Engineer: The target is an HxlR family transcriptional regulator from Bacillales.

Target sequence: MSDKLREEIKERILNNDYHCEKELTLSIISGKWKVVILWHLGVEGPHRFSELQRLFPKISHKILSNQLRELMEDGIVHREVFPEVPPKVEYSMTALGMTLLPIVELMYEWGKKRIDQIKQESNEKNNEVISDDLNSDAAKVKHQSRI

Starting binder: MNEAERALYQAYLDLGLSEEEARRRVRRIRRNHARYYYRQAIRVARGLPLEDAENIDIDVDKLIDLLDENASADARAARLAAIIEELRLRRQ

Computed backbone of the complex, before any changes:
């Protein structure tokens, strides 16, 4: 495993200047783009800078470059130059970086389930309103609980 | 399994997946990486957008084993695209 980590983060750890271990994780993956970059590199494999930029058309070149540099400084992403003409540059997950992929997958799975739940609850409210209108005289049907 | 795949495998085990499930997930990621190389190969060889290349059902894992591991992703993709295009033309 690489011992690469940005000096300011490493100094905090060595000085016990943190409340809990998730602060390290957040310091490495926090930011608007890092988790999504890690998803694509982990799930799809190596990408060129321009391929990453096309995935996120709203990100500036400068911001994407800074995000990748921090991920490289933290030992999560590797930049490789291949001996071709012209030289080919790729960004990929390190072995350490790949250990973050299951965490990123869990974030996605939780988000998907929550989105589905919110949509299902909205559909159940609509069905209960319609059912109440159709059966308002017959019975008081309690609101269907969420799952 | 390479070093990255072994690290991923162990990470799945640490989350409580069985060995069989962890192996299945690592194989899925390896296949996704191979499929991405294949999409790149088609795009390079034909000038097509990445999404158009997904319709081809070929065992990319076997073809990837024939590629130069020291070449760039684009060079590997170009060689893969050439092999696949030849196979497609022979089937017609």
């Amino acid at each position: 495993m690489s011992d690469k980590l940005r000096e300011e983060i490493k100094e905090r750890i060595l000085n016990n200047d943190y409340h809990c271990e998730k602060e390290l994780t957040l310091s490495i993956i926090s930011g608007k783009w890092k988790v999504v970059i890690l998803w694509h590199l982990g799930v799809e494999g190596p990408h060129r800078f321009s391929e990453l930029q096309r995935l996120f058309p709203k990100i500036s070149h400068k911001i994407l470059s800074n995000q990748l540099r921090e991920l490289m400084e933290d030992g999560i992403v590797h930049r490789e130059v291949f001996p071709e003409v012209p030289p080919k540059v790729e960004y990929s997950m390190t072995a350490l970086g790949m250990t973050l992929l299951p965490i990123v997958e869990l974030m996605y799975e939780w988000g998907k389930k929550r989105i589905d739940q919110i949509k299902q609850e909205s559909n159940e409210k609509n069905n209960e309103v319609i059912s109440d209108d159709l059966n308002s005289d017959a019975a008081k049907v309690k609101h269907q609980s969420r799952i | 399994m390479n070093e990255a795949e072994r690290a991923l495998y162990q990470a799945y085990l640490d989350l409580g997946l069985s060995e069989e499930e962890a192996r299945r997930r690592v194989r899925r990621i390896r296949r996704n990486h191979a499929r991405y190389y294949y999409r790149q190969a088609i795009r390079v060889a034909r000038g097509l957008p990445l999404e158009d290349a997904e319709n081809i059902d070929i065992d990319v894992d076997k073809l990837i084993d024939l590629l130069d591991e020291n070449a760039s992703a684009d060079a590997r993709a170009a060689r893969l695209a050439a092999i696949i295009e030849e196979l497609r033309l022979r089937r017609q």

Analyst: All structures and binding effects here are computed predictions, not experimental findings.

Engineer: Binder Ser72, in helix 5, touches target Phe82 and Lys88 and hydrogen-bonds to Glu84. Does S72A help, hurt, or do neither?

Analyst: It helps in the prediction and becomes the incumbent. Ala72 makes no lasting target contact, so the contacts don't explain the gain.

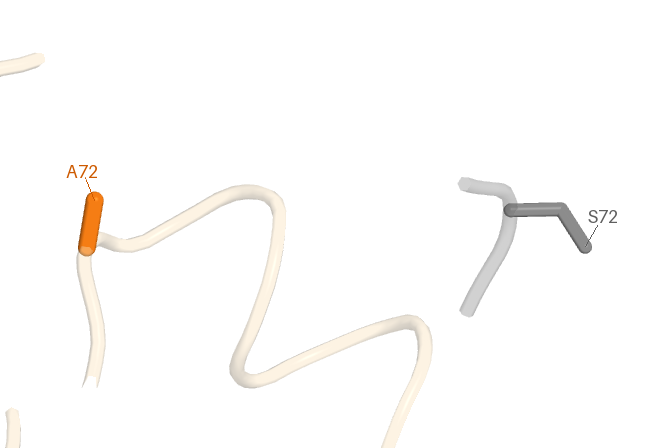
S72A, with the old binder laid onto the new pose, the old side chain gray and the new orange; target residues, blue elsewhere, are too distant to draw. Only one of the repeated predictions is pictured each time, with dashes for its possible hydrogen bonds; only those that persist from model to model count as bonds in the text.

Engineer: Our helix 2 His33 lies against target Glu44 and Gly45, bonding to the Gly42 and Gly45 backbones. Which way does binding move with H33R?

Analyst: Downward, as modelled. Arginine bonds to the target's Leu41 and Gly42 backbones and reaches Met98, while binder Tyr36 stops packing against Glu51. A long, charged side chain may fit poorly here.

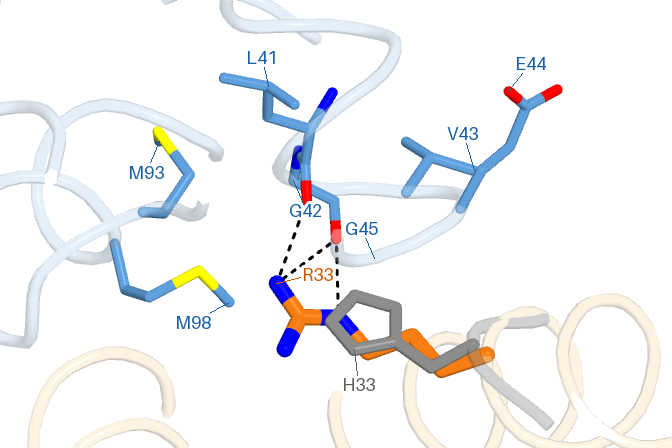
H33R beside target Leu41, Gly42, Glu44, Gly45 and Met98.

Engineer: Our Ile29, also in helix 2, rests on target Val43 and Leu101. Is binding gained or reduced with I29Y?

Analyst: Greatly reduced, the prediction says, with no reliable placement of the binder. Tyrosine is probably too bulky for this hydrophobic spot.

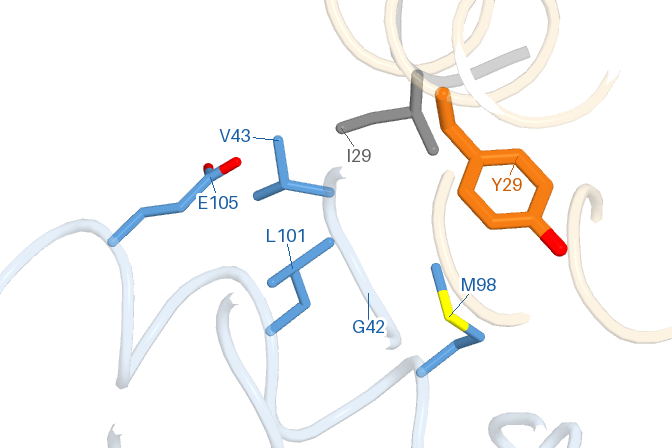
I29Y near target Val43, Met98 and Leu101.

Engineer: In our helix 1, Glu3 touches target Ala95, and Ala4 grazes Ala95 and Met98. Changing His33 too, should we expect improvement from E3Q/A4L/H33Q?

Analyst: No, expect no meaningful change, so the incumbent stays. Gln3 only brushes target Ala95, Leu4 meets Thr94, Ala95 and Met98, and Gln33 keeps the Gly42 bond. Small gains and losses may cancel.

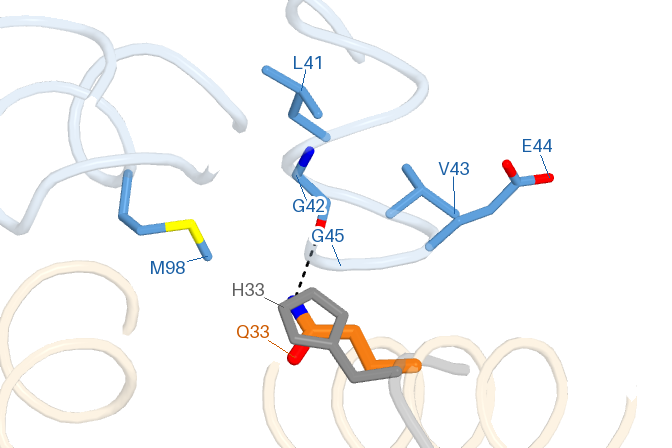
H33Q beside target Gly42, Val43, Glu44 and Gly45.

Engineer: Our Leu50, in helix 3, contacts target Ser50 and Arg54. What's the outcome of L50A?

Analyst: No real predicted shift. Alanine just skims target Arg54, suggesting that leucine's packing adds little.

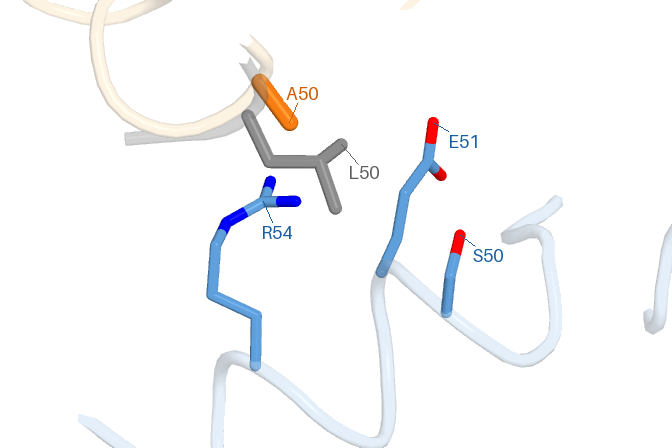
L50A with target Ser50, Glu51 and Arg54.

Engineer: Our Tyr12 sits on target Pro102 and hydrogen-bonds to Glu105. Our Tyr36 lies against Glu44, His47 and Glu51, bonding to the last two. How do you rate A4L/Y12F/Y36E?

Analyst: It hurts badly in the model, and the pose becomes uncertain. Leu4 was tolerated earlier, so suspicion falls on the tyrosines: Phe12 lacks the bonding hydroxyl, and Glu36 brings negative charge toward target glutamates.

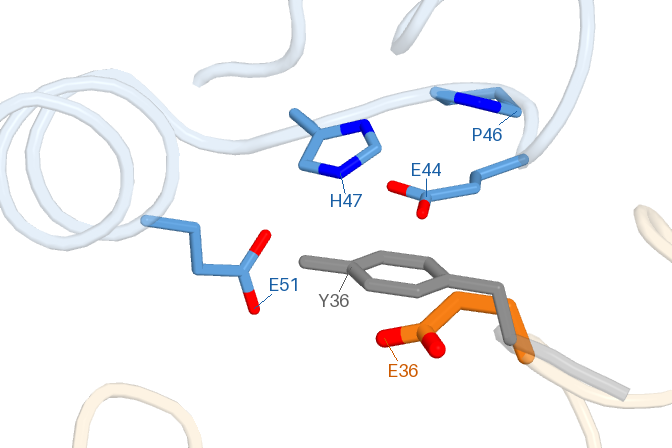
Y36E among target Glu44, Pro46, His47 and Glu51.

Engineer: Our helix 2 Gln40 touches target Glu51, which our Arg43 grazes. Which direction does Y12R/Q40N/R43E take binding?

Analyst: Steeply downward in the prediction, without a dependable pose. Losing the ring over target Pro102 or putting an acid near Glu51 could be responsible, but the mutations aren't separated.

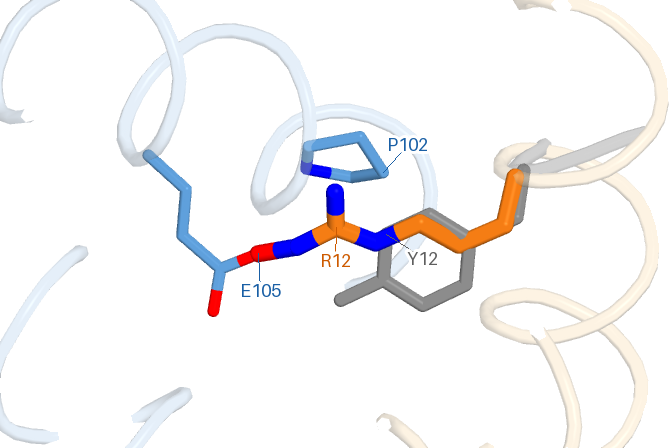
Y12R beside target Pro102 and Glu105.

Engineer: Our Arg25, in helix 2, has only slight contact with target Glu105. Does R25L gain or lose binding?

Analyst: It's predicted to lose a great deal. Leucine has no persistent target contact. Arginine's attraction to the glutamate may matter, though so faint a contact hardly explains the drop.

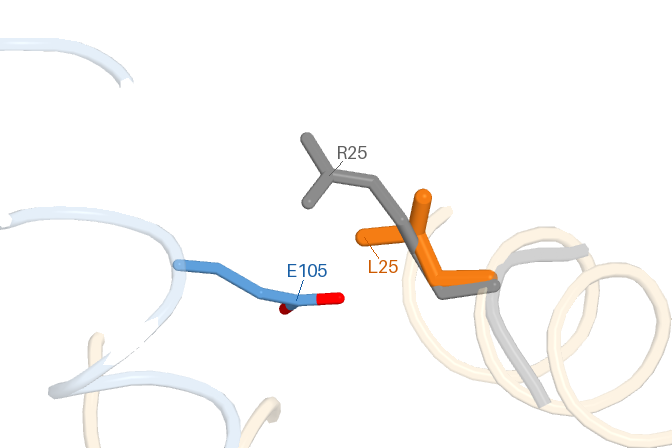
R25L near target Glu105.

Engineer: Our helix 1 Leu8 nestles against target Met98, Leu101 and Pro102. With Tyr36 and Leu50 also replaced, should L8K/Y36Q/L50I improve the binder?

Analyst: No, expect a severe decline, with no trustworthy pose. Burying lysine's charge in that hydrophobic patch is a plausible cause, as is losing the Tyr36 ring.

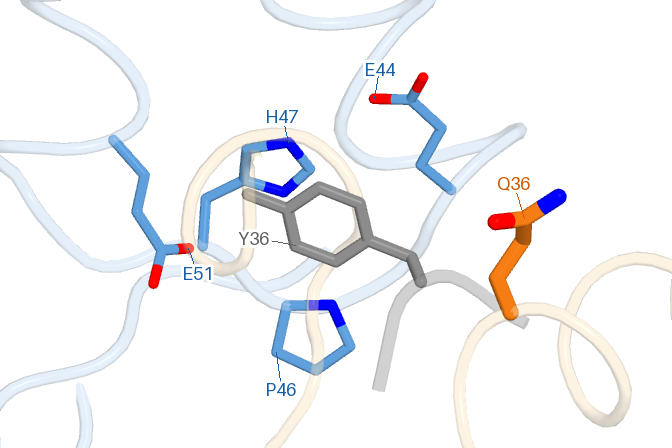
Y36Q laid onto the earlier design's pose, with target Glu44, His47 and Glu51.

Engineer: Our Ala11 fits against target Thr99 and Pro102. What comes of A11V?

Analyst: A large predicted reduction. Valine keeps those partners, but binder Leu15 leaves Pro102. New contacts from our Ala4 to target Met98 and our Arg43 to Glu51 don't compensate. The branched side chain probably crowds a close fit between helices.

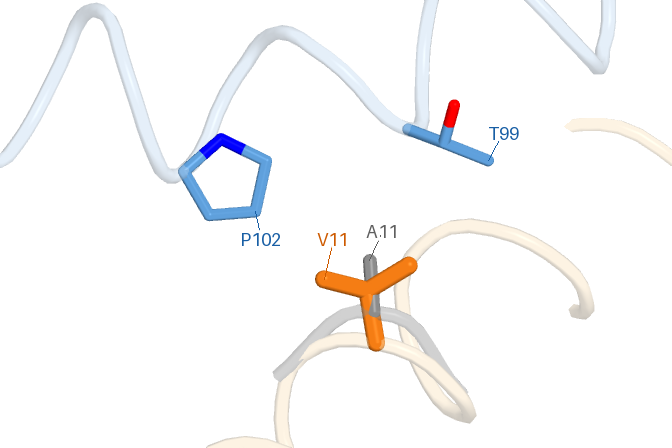
A11V against target Thr99 and Pro102.

Engineer: Our Ala4 still grazes target Ala95 and Met98, while our helix 5 Arg79 and Glu86 hold no regular contact. Is A4Q/R79Y/E86R helpful, harmful or neutral?

Analyst: Helpful, by the prediction, and it's the new incumbent. Gln4 settles against target Ala95 and Met98. Tyr79 meets Phe82 and Glu84, hydrogen-bonding to the latter, while Arg86 stays unengaged.

The pose shifts: our Asn32 bonds to the target's Val43 backbone, and our Tyr36 trades Glu44 and His47 for Pro46 and a bond to Lys88. The added packing may help, but no mutation can be credited alone.

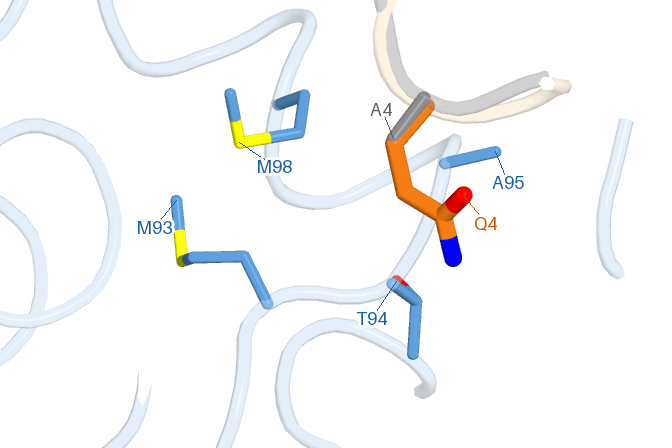
A4Q beside target Thr94, Ala95 and Met98.

Engineer: Our Glu3 touches target Ala95, our Arg43 now forms a salt bridge with Glu84, and our helix 5 Leu87 brushes Pro83 and Val85. Where does E3W/R43H/L87W move binding?

Analyst: Far downward, as computed. Trp87 lies against target Pro83 and bonds to its backbone, but Trp3 scarcely reaches Ala95 and His43 disengages. The lost salt bridge may outweigh the new packing.

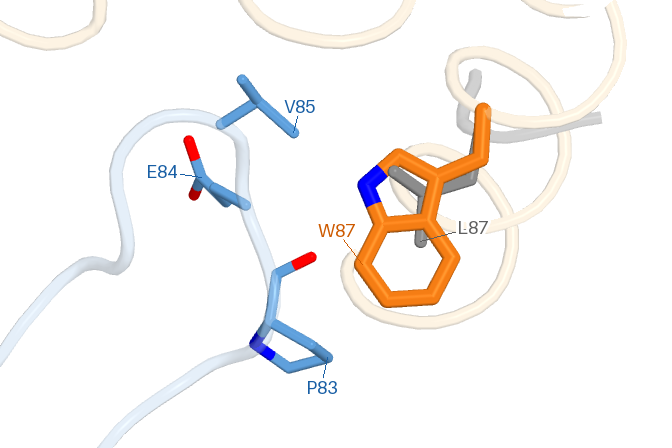
L87W by target Pro83, Glu84 and Val85.

Engineer: Our Ile29 covers target Val43 and Leu101. Our Tyr79 and Ile83 both meet Phe82 and Glu84, with Ile83 also on Pro83. Gain or reduction from I29L/Y79Q/I83Y?

Analyst: A heavy reduction in the model. Leu29 swaps target Leu101 for Met98, Gln79 and Tyr83 lose their hold, and the pose shifts. Releasing the target's Phe82 region is a likely contributor.

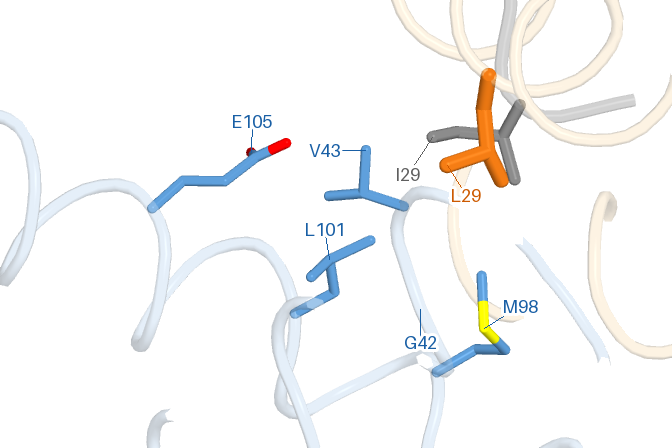
I29L near target Val43, Met98 and Leu101.

Engineer: Our Leu15 touches target Pro102, our Gln40 now bonds to Lys88, and our Ala72 has no steady partner. Should we expect improvement from L15M/Q40E/A72V?

Analyst: Yes, improvement is expected, and this becomes the incumbent. Met15 spans target Pro102 and Leu106. Glu40 forms a salt bridge with Lys88 despite nearby Glu84, and Val72 stays off the target. Longer hydrophobic reach and charge pairing could both contribute.

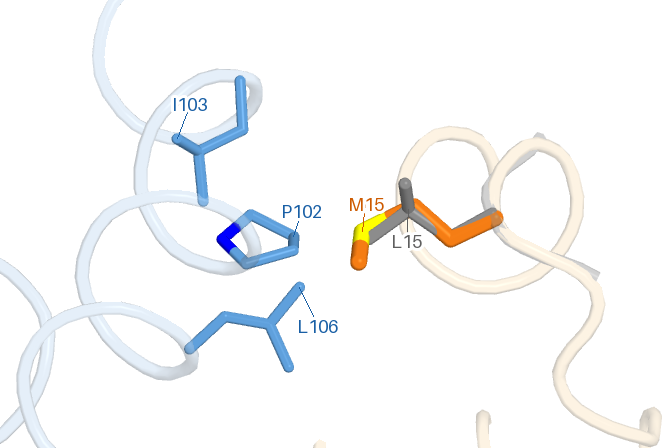
L15M with target Pro102, Ile103 and Leu106.

Engineer: Our Glu3 still rests on target Ala95. What's the result of E3P?

Analyst: Little predicted change. Proline only skims Ala95, so that contact seems dispensable, and proline is often tolerated at a helix's start.

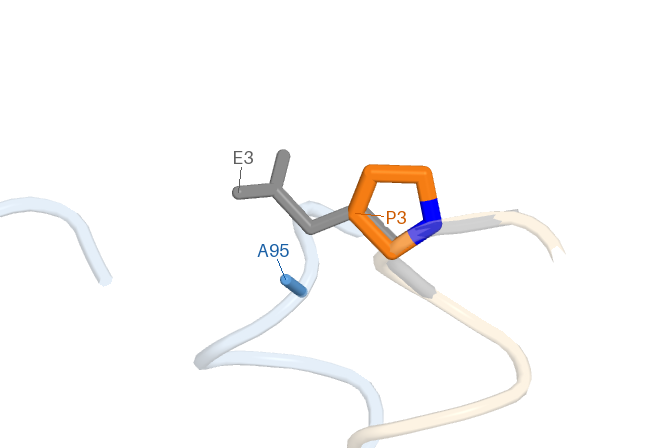
E3P beside target Ala95.

Engineer: Our Glu3 touches target Ala95, our Ala11 Thr99 and Pro102, and our Ile29 Val43. How does E3D/A11E/I29A rate?

Analyst: It hurts greatly in the prediction, and the binder docks differently. Asp3 pairs with target Lys112, Glu11 bonds to His40, and Ala29 brushes Val43 and Glu44. Glutamate probably cannot fit alanine's tight site, and shrinking Ile29 may compound that.

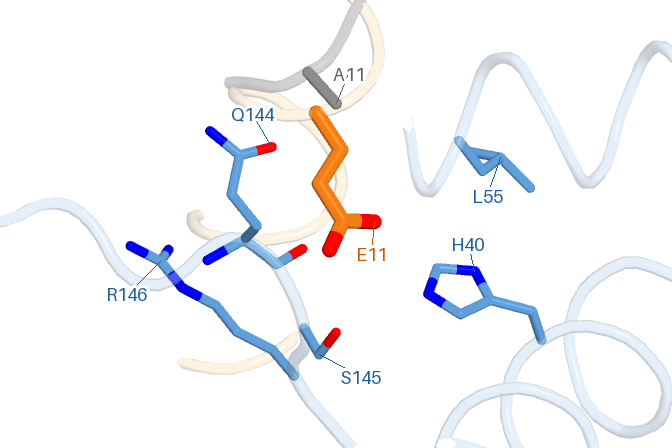
A11E, with the old binder laid onto the new pose, near target His40, Leu55 and Arg146.

Engineer: Our Leu50 now lies against target Arg48 and Lys88, its backbone bonding to Arg48. Which way does L50F send binding?

Analyst: Nowhere; the prediction stays flat. Phenylalanine keeps only the packing against target Arg48, again suggesting a permissive position.

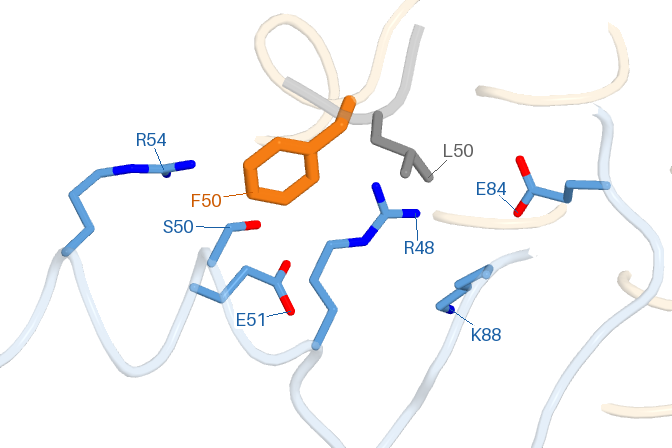
L50F near target Arg48, Glu84 and Lys88.

Engineer: Our helix 5 Arg76 pairs with target Glu80 and touches Phe82. Our Glu40 pairs with Lys88, and our Tyr12 holds Pro102 and Glu105. Is binding gained or reduced with Y12D/E40A/R76E?

Analyst: Sharply reduced, as modelled, with no convincing pose. Both salt bridges are given up, and Asp12 and Glu76 would face target glutamates. Any of these could be responsible.

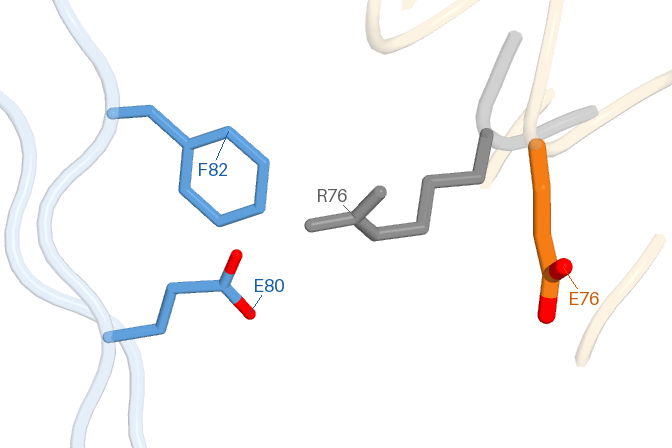
R76E laid onto the earlier design's pose, with target Glu80 and Phe82.

Engineer: Our Ala45 in helix 2 and Leu66 in helix 4 have no stable target contact, while Leu50 meets target Arg48 and Lys88. Should A45E/L50D/L66A improve things?

Analyst: No, expect about the same. Glu45 and Ala66 stay unengaged, and Asp50 forms a salt bridge with target Arg48. That may be offset as our Tyr36 loses a bond to target Glu90 and our Glu40 nears Glu51.

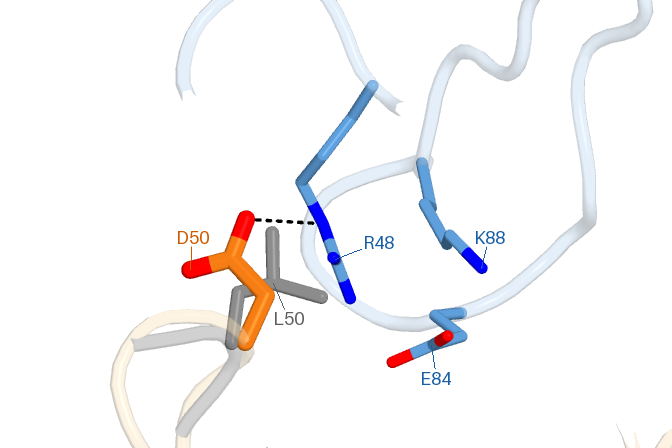
L50D with target Arg48, Glu84 and Lys88.

Engineer: Which design is best overall?

Analyst: The incumbent from the L15M/Q40E/A72V round, which also carries A4Q/R79Y/E86R. It is predicted to bind far better than the start, with a confidently modelled interface.

Final binder: MNEQERALYQAYLDMGLSEEEARRRVRRIRRNHARYYYREAIRVARGLPLEDAENIDIDVDKLIDLLDENAVADARAAYLAAIIERLRLRRQ

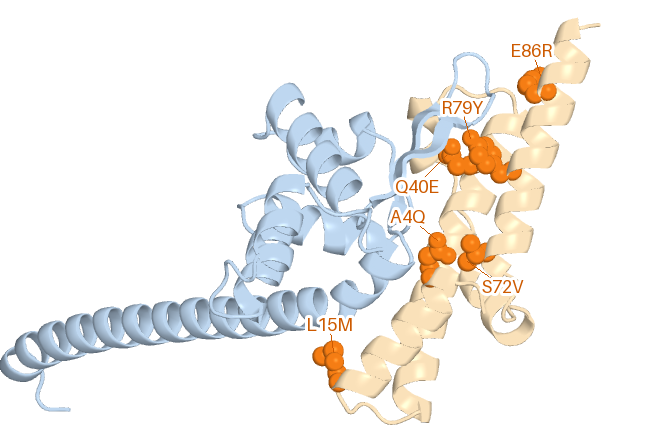
The final complex, with the target pale blue, the binder pale orange and side chains that differ from the start as orange spheres.

Engineer: What does this target want from a binder?

Analyst: The predictions favor a close hydrophobic fit between binder helix 1 and the target's Met98 to Leu106 stretch: Leu8, a small Ala11, Met15, and Tyr12 bonding to Glu105.

In helix 2, they favor keeping Arg25, Ile29 on target Val43, and Asn32 and His33 bonding to the target backbone. Our Tyr36 and Tyr37 cover target Pro46 and bond to Glu90, while our Glu40 and Arg43 pair with target Lys88 and Glu84. In helix 5, Arg76 pairs with target Glu80, and Tyr79, Leu80 and Ile83 gather around target Phe82.

Binder position 50 tolerates varied side chains, and position 3 accepts proline. The predictions argue against enlarging Ala11, tyrosine at 29, arginine at 33 and leucine at 25. They also caution against charge at 8, replacing Tyr12 or Tyr36, and breaking the salt bridges, though that evidence comes from combined mutations.